Side-chain requirements of an antibody Fv directed at a DUF4258 protein

The target was a DUF4258 domain-containing protein from the Parcubacteria group: MQKKNPLFPQKPALKWTMHVKGKMRFYGLSESRVKRVIAHPERAEAGIAPKTTAVMQPITKKGKITQEIWVMYQDKKTQRTIITAWRYPGKSPVRETIPIPGNIRDELQREGYLT

The starting Fv, numbered sequentially along each chain, was: VH: QVQLQQSGADLVRPGASVKLSCTASGFTLSDYTMHWVKQRPEQGLEWIGRISSSDDDTKYAPKFQDKATLTADTSSNTAYLQLSSLTSEDTAVYYCGRSNSLNSWGQGTTLTVSS VL: DIVMTQSQKLMSTSVGDRVSITCKASQIVKRYVAWYQQKPGQSPKPLIYLAYNRHTGVPDRFTGSGSGTDFTLTINNVQSDDLADYFCLQYYSDPFTFGAGTKLELK

The predicted pose of the binder on its target:
Amino acid sequence: MQKKNPLFPQKPALKWTMHVKGKMRFYGLSESRVKRVIAHPERAEAGIAPKTTAVMQPITKKGKITQEIWVMYQDKKTQRTIITAWRYPGKSPVRETIPIPGNIRDELQREGYLT
Amino acid sequence: QVQLQQSGADLVRPGASVKLSCTASGFTLSDYTMHWVKQRPEQGLEWIGRISSSDDDTKYAPKFQDKATLTADTSSNTAYLQLSSLTSEDTAVYYCGRSNSLNSWGQGTTLTVSS
Amino acid sequence: DIVMTQSQKLMSTSVGDRVSITCKASQIVKRYVAWYQQKPGQSPKPLIYLAYNRHTGVPDRFTGSGSGTDFTLTINNVQSDDLADYFCLQYYSDPFTFGAGTKLELK
């Protein structure tokens, strides 16, 4: 257990929900990849629930975007909860509703993450 | 390690053209929208425009549409800002930035236009 | 163009104080506001995106708030290292536009 040093930049503690662990297995997303999307997003959008953020990195092959990796998370003071993640085929429109799959939305609603 | 390395300071004459470079390391340029920003002490920060090399999309602020040309070379992982018909008003520091929230910045290139 | 107004150009404060730097958009920009810190001779450093999300490595004494048109960057427990210029950016609508900046200095 390491003590925080206020003289150096600090990263928030990461909490991985059971939901996101399941989606990471389904979509083949490592923790390292999810962290990279959060740290270096191409897009950051409002998430589908209050105080949530959705971030994205594209996957580009031969200069063309072929899919997007999306991660939705919520920050509280010094903790970051990683709620869900998915792959979107192709390029999603900017400034429209984030392209969250309907089954994921339904699962998050049942699990209480959307309130 | 994400870095944006910009070309060195340049001294040019009025009426000339110049091409400033921004080389990315730690990420693939075609995965991100790249932005350019001009800074002068009394006019502050001004957004010049952006380029998405993955879909050949460029956008310019109106005041720079006849001044600036944004290009990118994905093979060298480098974005370029070309400025034409230089005047003393173009004397400034120019920054490149990554993503719409400008979540990473180059170190800046000082351009001096003097007669 | 959306004008981002930082009404205070200069703010004087003391170590340990709470400072609030404001930024007002001329049109609704929802959450699409970012804040940057810039020290002399340096490039801007990202602090906040989407109005209230801290960038990686930013101390939690920096907080952002607001939505729509009125935005605030609050610095709690001001440190001498916080001497800098602070700029807001709206990235909701083209062209992207910056505030003119607020310089924070110690008394």
């Amino acid at each position: 257990m390491q003590k925080k040093n206020p003289l150096f930049p600090q990263k928030p503690a990461l909490k991985w929900t059971m939901h996101v662990k399941g989606k990471m297995r389904f979509y083949g997303l490592s923790e390292s990849r999810v962290k990279r999307v959060i740290a270096h997003p191409e897009r950051a959008e409002a998430g589908i629930a209050p105080k949530t953020t959705a971030v994205m990195q594209p996957i580009t092959k031969k200069g063309k975007i072929t899919q997007e990796i999306w991660v939705m998370y919520q920050d509280k003071k010094t903790q970051r909860t990683i709620i869900t993640a998915w792959r979107y085929p192709g390029k999603s429109p900017v400034r429209e509703t984030i392209p969250i799959p309907g089954n994921i939305r339904d699962e998050l609603q049942r699990e209480g993450y959307l309130t | 390690q994400v870095q944006l390395q910009q070309s060195g300071a340049d001294l040019v004459r009025p009426g000339a053209s110049v091409k400033l470079s921004c080389t990315a390391s730690g990420f693939t340029l075609s995965d991100y929208t790249m932005h350019w920003v001009k800074q002068r002490p009394e006019q502050g920060l001004e957004w010049i425009g952006r380029i998405s090399s993955s879909d050949d999309d460029t956008k310019y602020a109106p005041k720079f549409q006849d001044k600036a040309t944004l290009t990118a070379d994905t093979s060298s992982n480098t974005a370029y800002l070309q400025l034409s018909s230089l005047t003393s008003e173009d004397t400034a520091v120019y920054y490149c930035g990554r993503s719409n929230s400008l979540n990473s910045w180059g170190q800046g290139t000082t351009l001096t236009v003097s007669s | 163009d959306i004008v981002m107004t930082q009404s205070q150009k200069l703010m004087s404060t003391s170590v340990g104080d709470r400072v609030s730097i404001t930024c007002k958009a001329s049109q609704i920009v929802k959450r699409y506001v970012a804040w940057y810190q810039q020290k002399p001779g340096q490039s801007p450093k990202p602090l906040i995106y989407l109005a209230y999300n801290r960038h990686t490595g930013v101390p939690d004494r920096f907080t952002g708030s607001g939505s729509g048109t009125d935005f605030t960057l609050t610095i709690n427990n001001v440190q001498s290292d916080d001497l800098a210029d602070y700029f807001c950016l709206q990235y909701y609508s083209d062209p992207f536009t910056f505030g003119a900046g607020t310089k924070l200095e110690l008394k």

All structures and binding effects described here were computed, and none was measured.

1. The first step made heavy-chain Ser99→Tyr in CDR-H3, where the serine hydrogen-bonded to target Glu42 and the backbone of target Pro41. Carrying this mutation, the Fv was predicted to attach far less firmly than the starting design, which remained the current lead. No reliable complex emerged, but a phenol ring was probably too large for a site where a small hydroxyl sat close against the target.

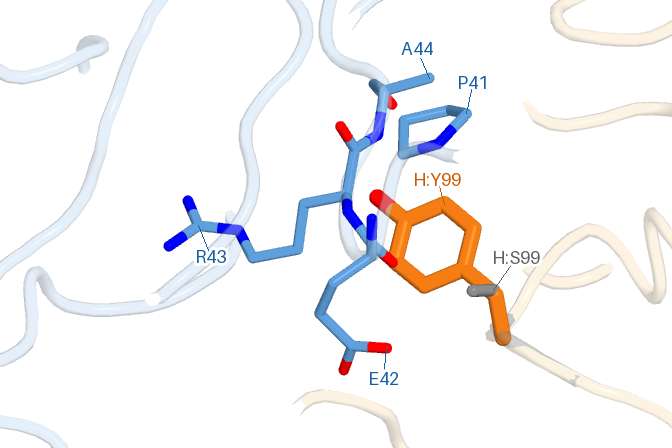
Heavy-chain Ser99→Tyr is overlaid on the earlier pose near target Pro41, Glu42, Arg43 and Ala44, with the old side chain gray, the new one orange and the target's residues blue. Throughout, dashed lines are the polar contacts of just the one model drawn; some don't hold up in repeat predictions, and the text doesn't count them.

2. Heavy-chain Asp31→Glu and Asn103→Gly were combined with light-chain Tyr49→Asn. Asp31 had touched target Pro58 and hydrogen-bonded to Thr60, Asn103 had bonded to the target's Pro41 backbone, and framework Tyr49 had rested on target Ala44 while bonding to Tyr73. The variant was expected to bind far more weakly than the current lead. Its placement was uncertain; losing two contacting side chains was a plausible cause, though no single mutation could be blamed.

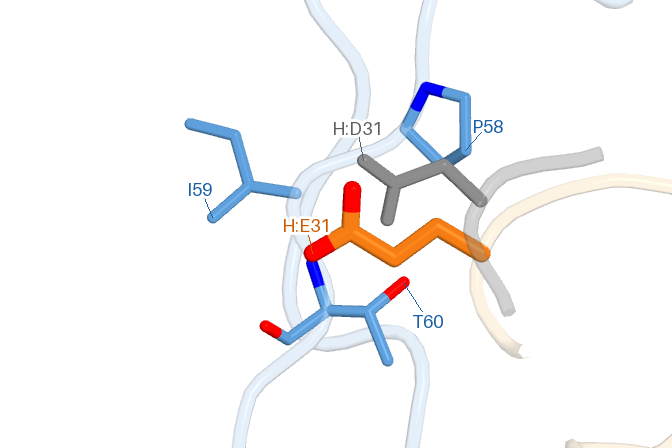
Heavy-chain Asp31→Glu is overlaid on the earlier pose beside target Pro58, Ile59 and Thr60.

3. Light-chain Tyr49→Asn was next paired with light-chain Tyr32→Ile, replacing a CDR-L1 tyrosine that hydrogen-bonded to target Glu45. The pair was predicted to be strongly detrimental to binding. Without a dependable structure, the likely explanation was that neither shorter side chain could reach the partners of the tyrosine hydroxyls.

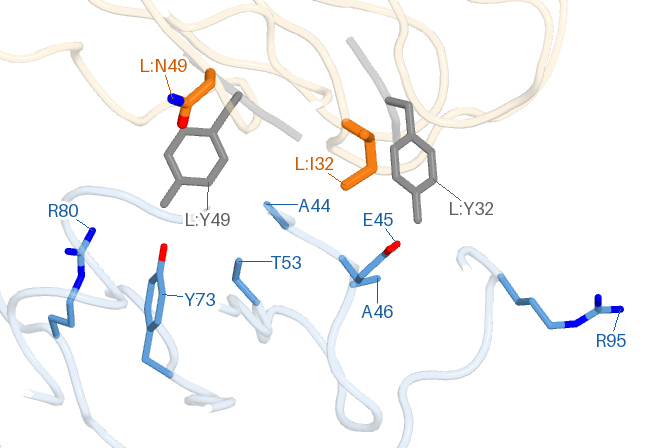
Light-chain Tyr32→Ile and Tyr49→Asn are shown with target Ala44, Glu45, Tyr73 and Arg95.

4. Light-chain Tyr52→Ser altered a CDR-L2 residue that only grazed target Lys51. Predicted binding was far worse than that of the current lead, and no convincing bound arrangement was found. So slight a contact did not explain so large a loss, although the ring may have supported its own loop.

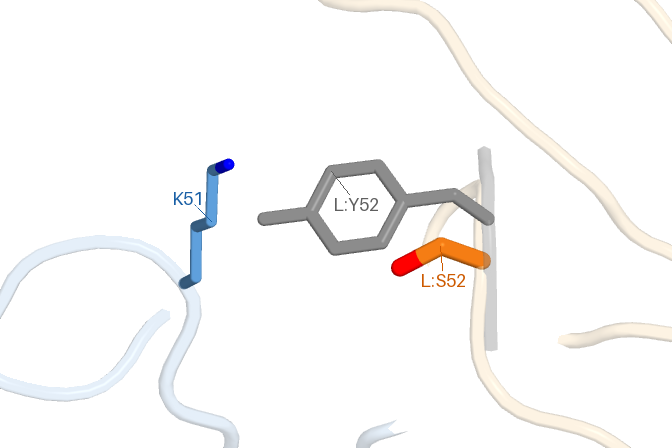
Light-chain Tyr52→Ser is shown beside target Lys51.

5. This step introduced light-chain Arg31→Tyr, Leu50→Val and Asn53→Asp. Arg31 had lain against target Ala46 and hydrogen-bonded to Thr53 and the Thr52 backbone, Leu50 had covered target Ala44 and Glu45, and Asn53 had bonded to target Thr53. With these in place, the Fv was predicted to underperform the current lead by a wide margin. Its pose was unresolved, so reduced packing and an added negative charge in the region of target Glu45 remained only possible causes.

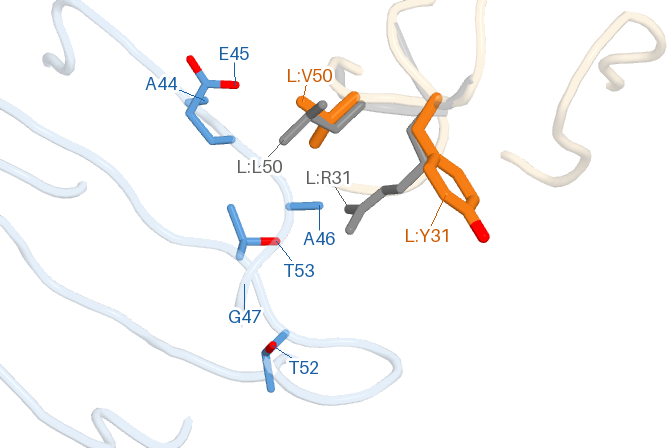
Light-chain Arg31→Tyr and Leu50→Val are overlaid on the earlier pose near target Ala44, Glu45, Ala46, Thr52 and Thr53.

6. Heavy-chain Tyr32→Phe was made together with heavy-chain Ser52→Tyr. Tyr32, in CDR-H1, had packed against target Pro41 and Glu42 and hydrogen-bonded to Gln57 and the His40 backbone, whereas Ser52, in CDR-H2, had no lasting target contact. Following these mutations, the Fv was predicted to bind much less tightly. No trustworthy complex was available to distinguish the loss of a hydroxyl at one site from added bulk at the other.

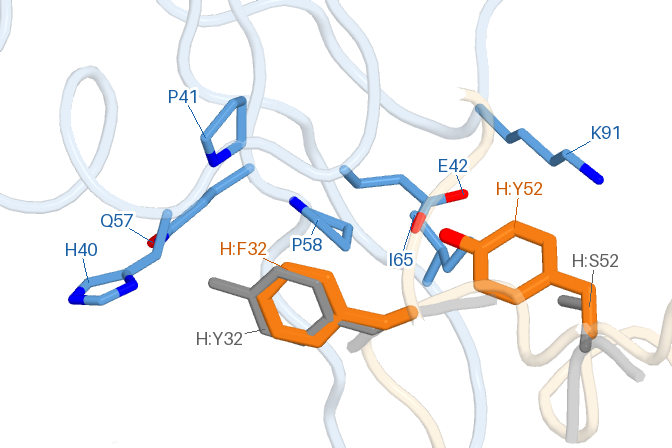
Heavy-chain Tyr32→Phe and Ser52→Tyr are shown with target His40, Pro41, Glu42, Gln57 and Ile65.

7. Heavy-chain Tyr32→Phe was then combined with heavy-chain Ser53→Thr and light-chain Tyr92→Phe, at residues that had merely brushed target Gly63 and Arg95, respectively. Carrying all three, the Fv was computed to attach far less firmly and could not be placed with confidence. The mutation shared with step 6 suggested that the heavy-chain Tyr32 hydroxyl mattered, although it was never removed alone.

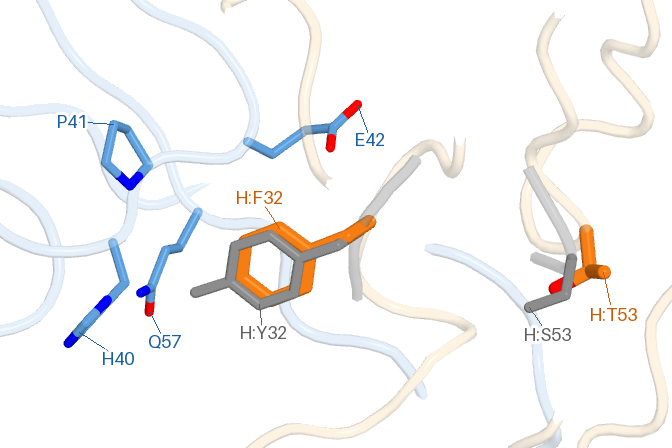
Heavy-chain Tyr32→Phe and Ser53→Thr are shown with target His40, Pro41, Glu42 and Gln57.

8. Heavy-chain Ser52→Lys placed a long cationic side chain where the serine had no steady partner on the target. The variant was expected to bind more tightly, and it became the current lead. Lys52 formed a salt bridge with target Glu42, probably the source of the gain, since lysine had both the reach and the charge that serine lacked. Heavy-chain Asn100 also gained a backbone-to-backbone hydrogen bond with target Glu42, while heavy-chain Ser99 lost its bond to target Pro41.

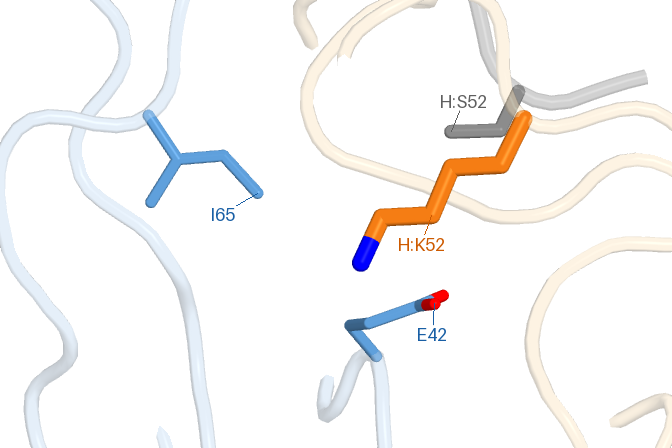
Heavy-chain Ser52→Lys is shown with target Glu42 and Ile65.

9. Heavy-chain Asp31→Glu was paired with heavy-chain Asn100→Glu. Asp31 still contacted target Pro58 and Thr60, while Asn100, in CDR-H3, bonded to the backbones of target Glu42 and Ala44 and leaned on Arg43. The pair was predicted to be beneficial for binding, and both were carried forward. Glu31 lost the hydrogen bond to target Thr60, whereas Glu100 kept the backbone bond to target Glu42 and formed a salt bridge with Arg95. That bridge plausibly outweighed the nearby like charge of target Glu42 and the loss of hydrogen bonds from light-chain Arg31, but the two mutations were not separated.

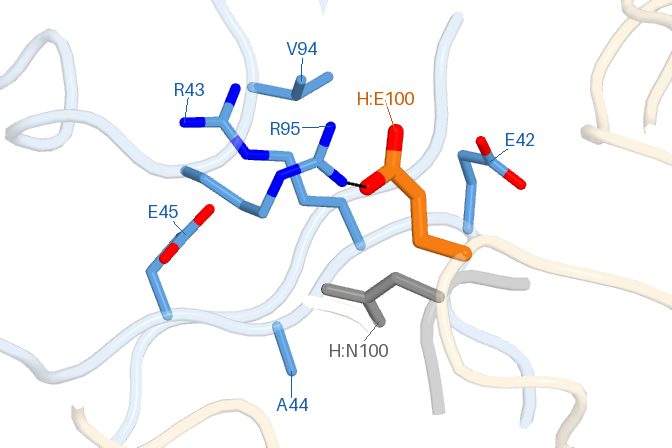
Heavy-chain Asn100→Glu is shown with target Glu42, Arg43, Ala44, Val94 and Arg95.

10. Heavy-chain Ser30→Thr added a methyl group to a CDR-H1 residue in marginal contact with target Thr60. Predicted binding was about on par with that of the current lead, which was retained. The threonine hydrogen-bonded to target Thr60 and met Gly63, but these peripheral contacts apparently added little, perhaps because an exposed hydrogen bond only replaces one with water.

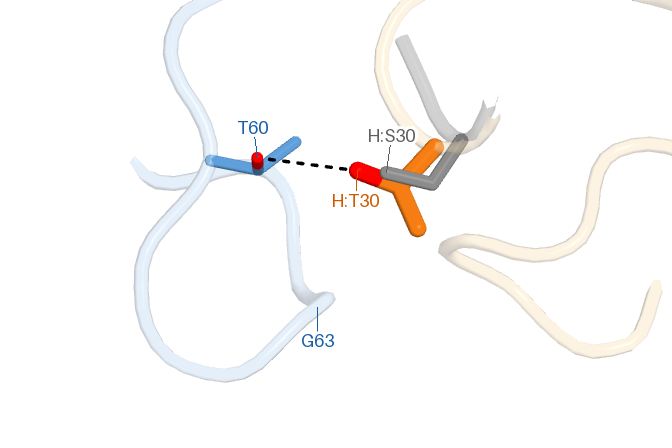
Heavy-chain Ser30→Thr is shown with target Thr60 and Gly63.

11. Light-chain Arg31→Gln removed the charge from a CDR-L1 residue that by then scarcely reached target Ala46. With glutamine in place, the Fv roughly matched the current lead in predicted binding, and the mutation was not kept. The contact stayed just as faint, suggesting that this charge contributed little in this background.

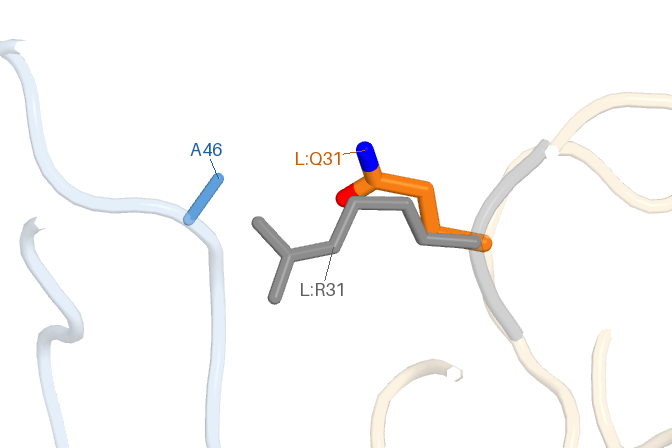
Light-chain Arg31→Gln is shown beside target Ala46.

12. Heavy-chain Lys52→Glu was combined with light-chain Tyr49→Phe and Leu50→Ile. These altered, respectively, the salt bridge to target Glu42, the tyrosine contacting target Ala44 and Tyr73, and the leucine covering target Ala44 and Glu45. Following the mutations, the Fv was predicted to bind less tightly, and they were discarded. Glu52 paired with target Lys91 instead, Phe49 lost the hydrogen bond to target Tyr73, and Ile50 lost contact with target Ala44. The new bridge apparently did not compensate, though the individual costs were unknown.

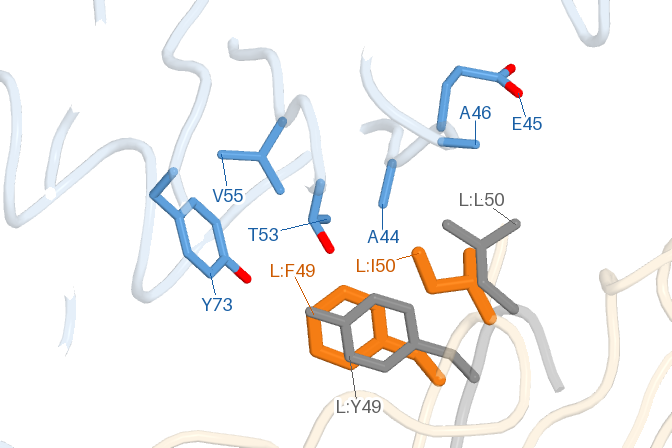
Light-chain Leu50→Ile and Tyr49→Phe are shown with target Ala44, Glu45, Thr53 and Tyr73.

13. Light-chain Tyr32→Arg replaced a ring that lay against target Glu45 and Arg95 and hydrogen-bonded to the former. Carrying arginine, the Fv was predicted to attach less firmly, so the tyrosine stayed. The new side chain formed a salt bridge with target Glu45 but also brought its positive charge close to target Arg95. A neutral, polar aromatic residue seemed better suited to lying between these opposite charges.

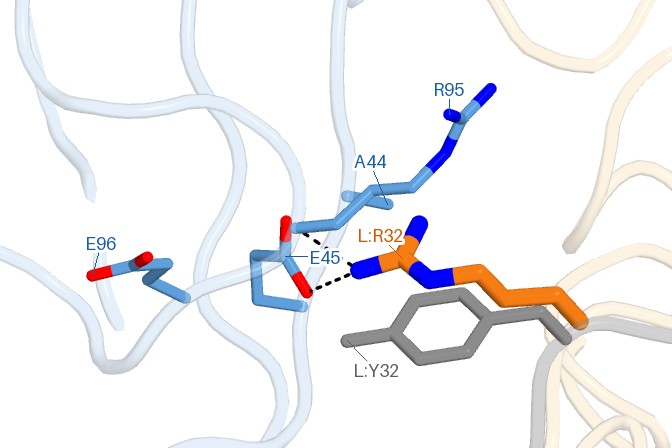
Light-chain Tyr32→Arg is shown with target Ala44, Glu45, Arg95 and Glu96.

14. Heavy-chain Glu100→Tyr exchanged the residue that bridged to target Arg95 and bonded to the target's Glu42 backbone. The variant was expected to bind about as tightly as the current lead and was not adopted. Tyrosine preserved the backbone pairing, packed against target Val94 and Arg95, and hydrogen-bonded to the latter. These contacts, with relief of the repulsion from target Glu42, may have balanced the lost salt bridge.

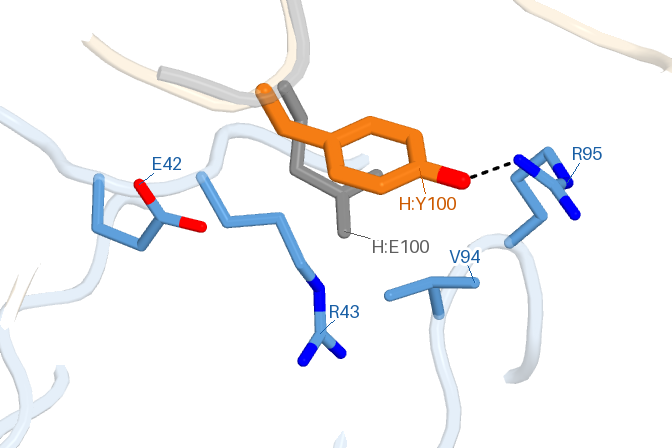
Heavy-chain Glu100→Tyr is shown with target Glu42, Arg43, Val94 and Arg95.

15. Heavy-chain Glu31→Asp, a return to the starting residue, accompanied light-chain Tyr91→Leu and Tyr92→Lys in CDR-L3. Glu31 had rested on target Pro58, Tyr91 had skimmed target Arg95, and the Tyr92 backbone had hydrogen-bonded to that arginine. The set was predicted to be beneficial for binding and was kept. Asp31 traded the packing for a hydrogen bond to target Thr60, while Leu91 and Lys92 reproduced their predecessors' contacts. Elsewhere, heavy-chain Glu100 gained a further backbone bond to target Glu42, and light-chain Arg31 re-engaged target Ala46 and Thr52. The gain could not be assigned to any one mutation.

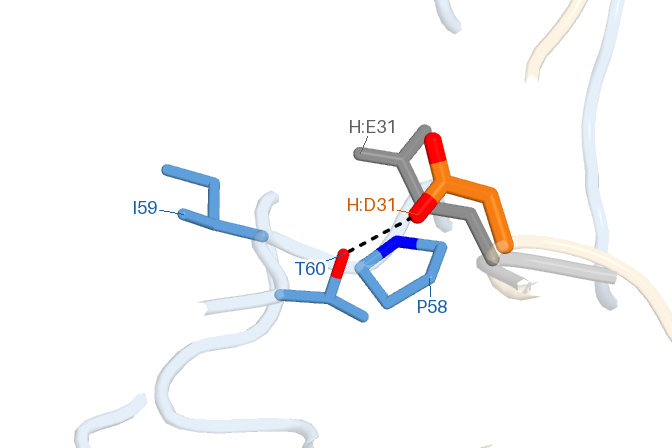
Heavy-chain Glu31→Asp is shown with target Pro58, Ile59 and Thr60.

The design from step 15 was the best overall, with a confidently modelled interface and predicted binding far better than at the start. It carried heavy-chain Ser52→Lys and Asn100→Glu and light-chain Tyr91→Leu and Tyr92→Lys: VH: QVQLQQSGADLVRPGASVKLSCTASGFTLSDYTMHWVKQRPEQGLEWIGRIKSSDDDTKYAPKFQDKATLTADTSSNTAYLQLSSLTSEDTAVYYCGRSESLNSWGQGTTLTVSS VL: DIVMTQSQKLMSTSVGDRVSITCKASQIVKRYVAWYQQKPGQSPKPLIYLAYNRHTGVPDRFTGSGSGTDFTLTINNVQSDDLADYFCLQLKSDPFTFGAGTKLELK

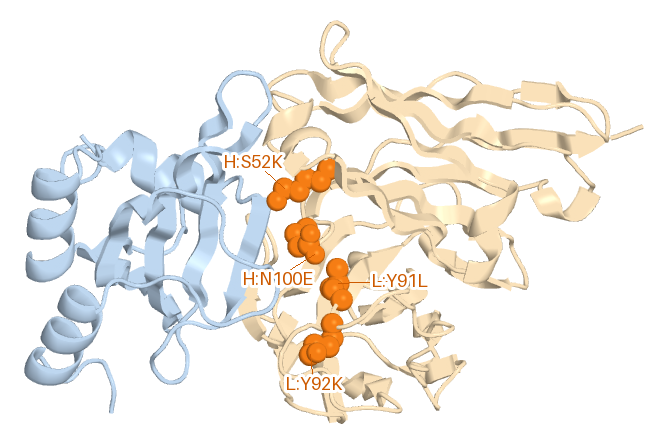
The final complex is shown with the target pale blue, the Fv pale orange and the side chains that differ from the start as orange spheres.

The predictions favored a binder organized around target Glu42 and Arg95. Glu42 was best served by lysine at heavy-chain position 52, alongside hydrogen bonds from heavy-chain Thr33 and a small serine at heavy-chain position 99. At heavy-chain position 100, either glutamate or tyrosine could engage target Arg95 while preserving the backbone pairing. Around this center, the favored designs kept hydrogen-bonding tyrosines at heavy-chain position 32 and light-chain positions 32 and 49, with light-chain Leu50 over target Ala44 and Glu45, although only light-chain Tyr32 among these was mutated alone.

The predictions argued against a bulky ring at heavy-chain position 99, a positive charge at light-chain position 32, and trimming light-chain Tyr52, however minor its contact appeared. Heavy-chain position 30 and light-chain position 31 tolerated threonine and glutamine, respectively, but offered no predicted gain.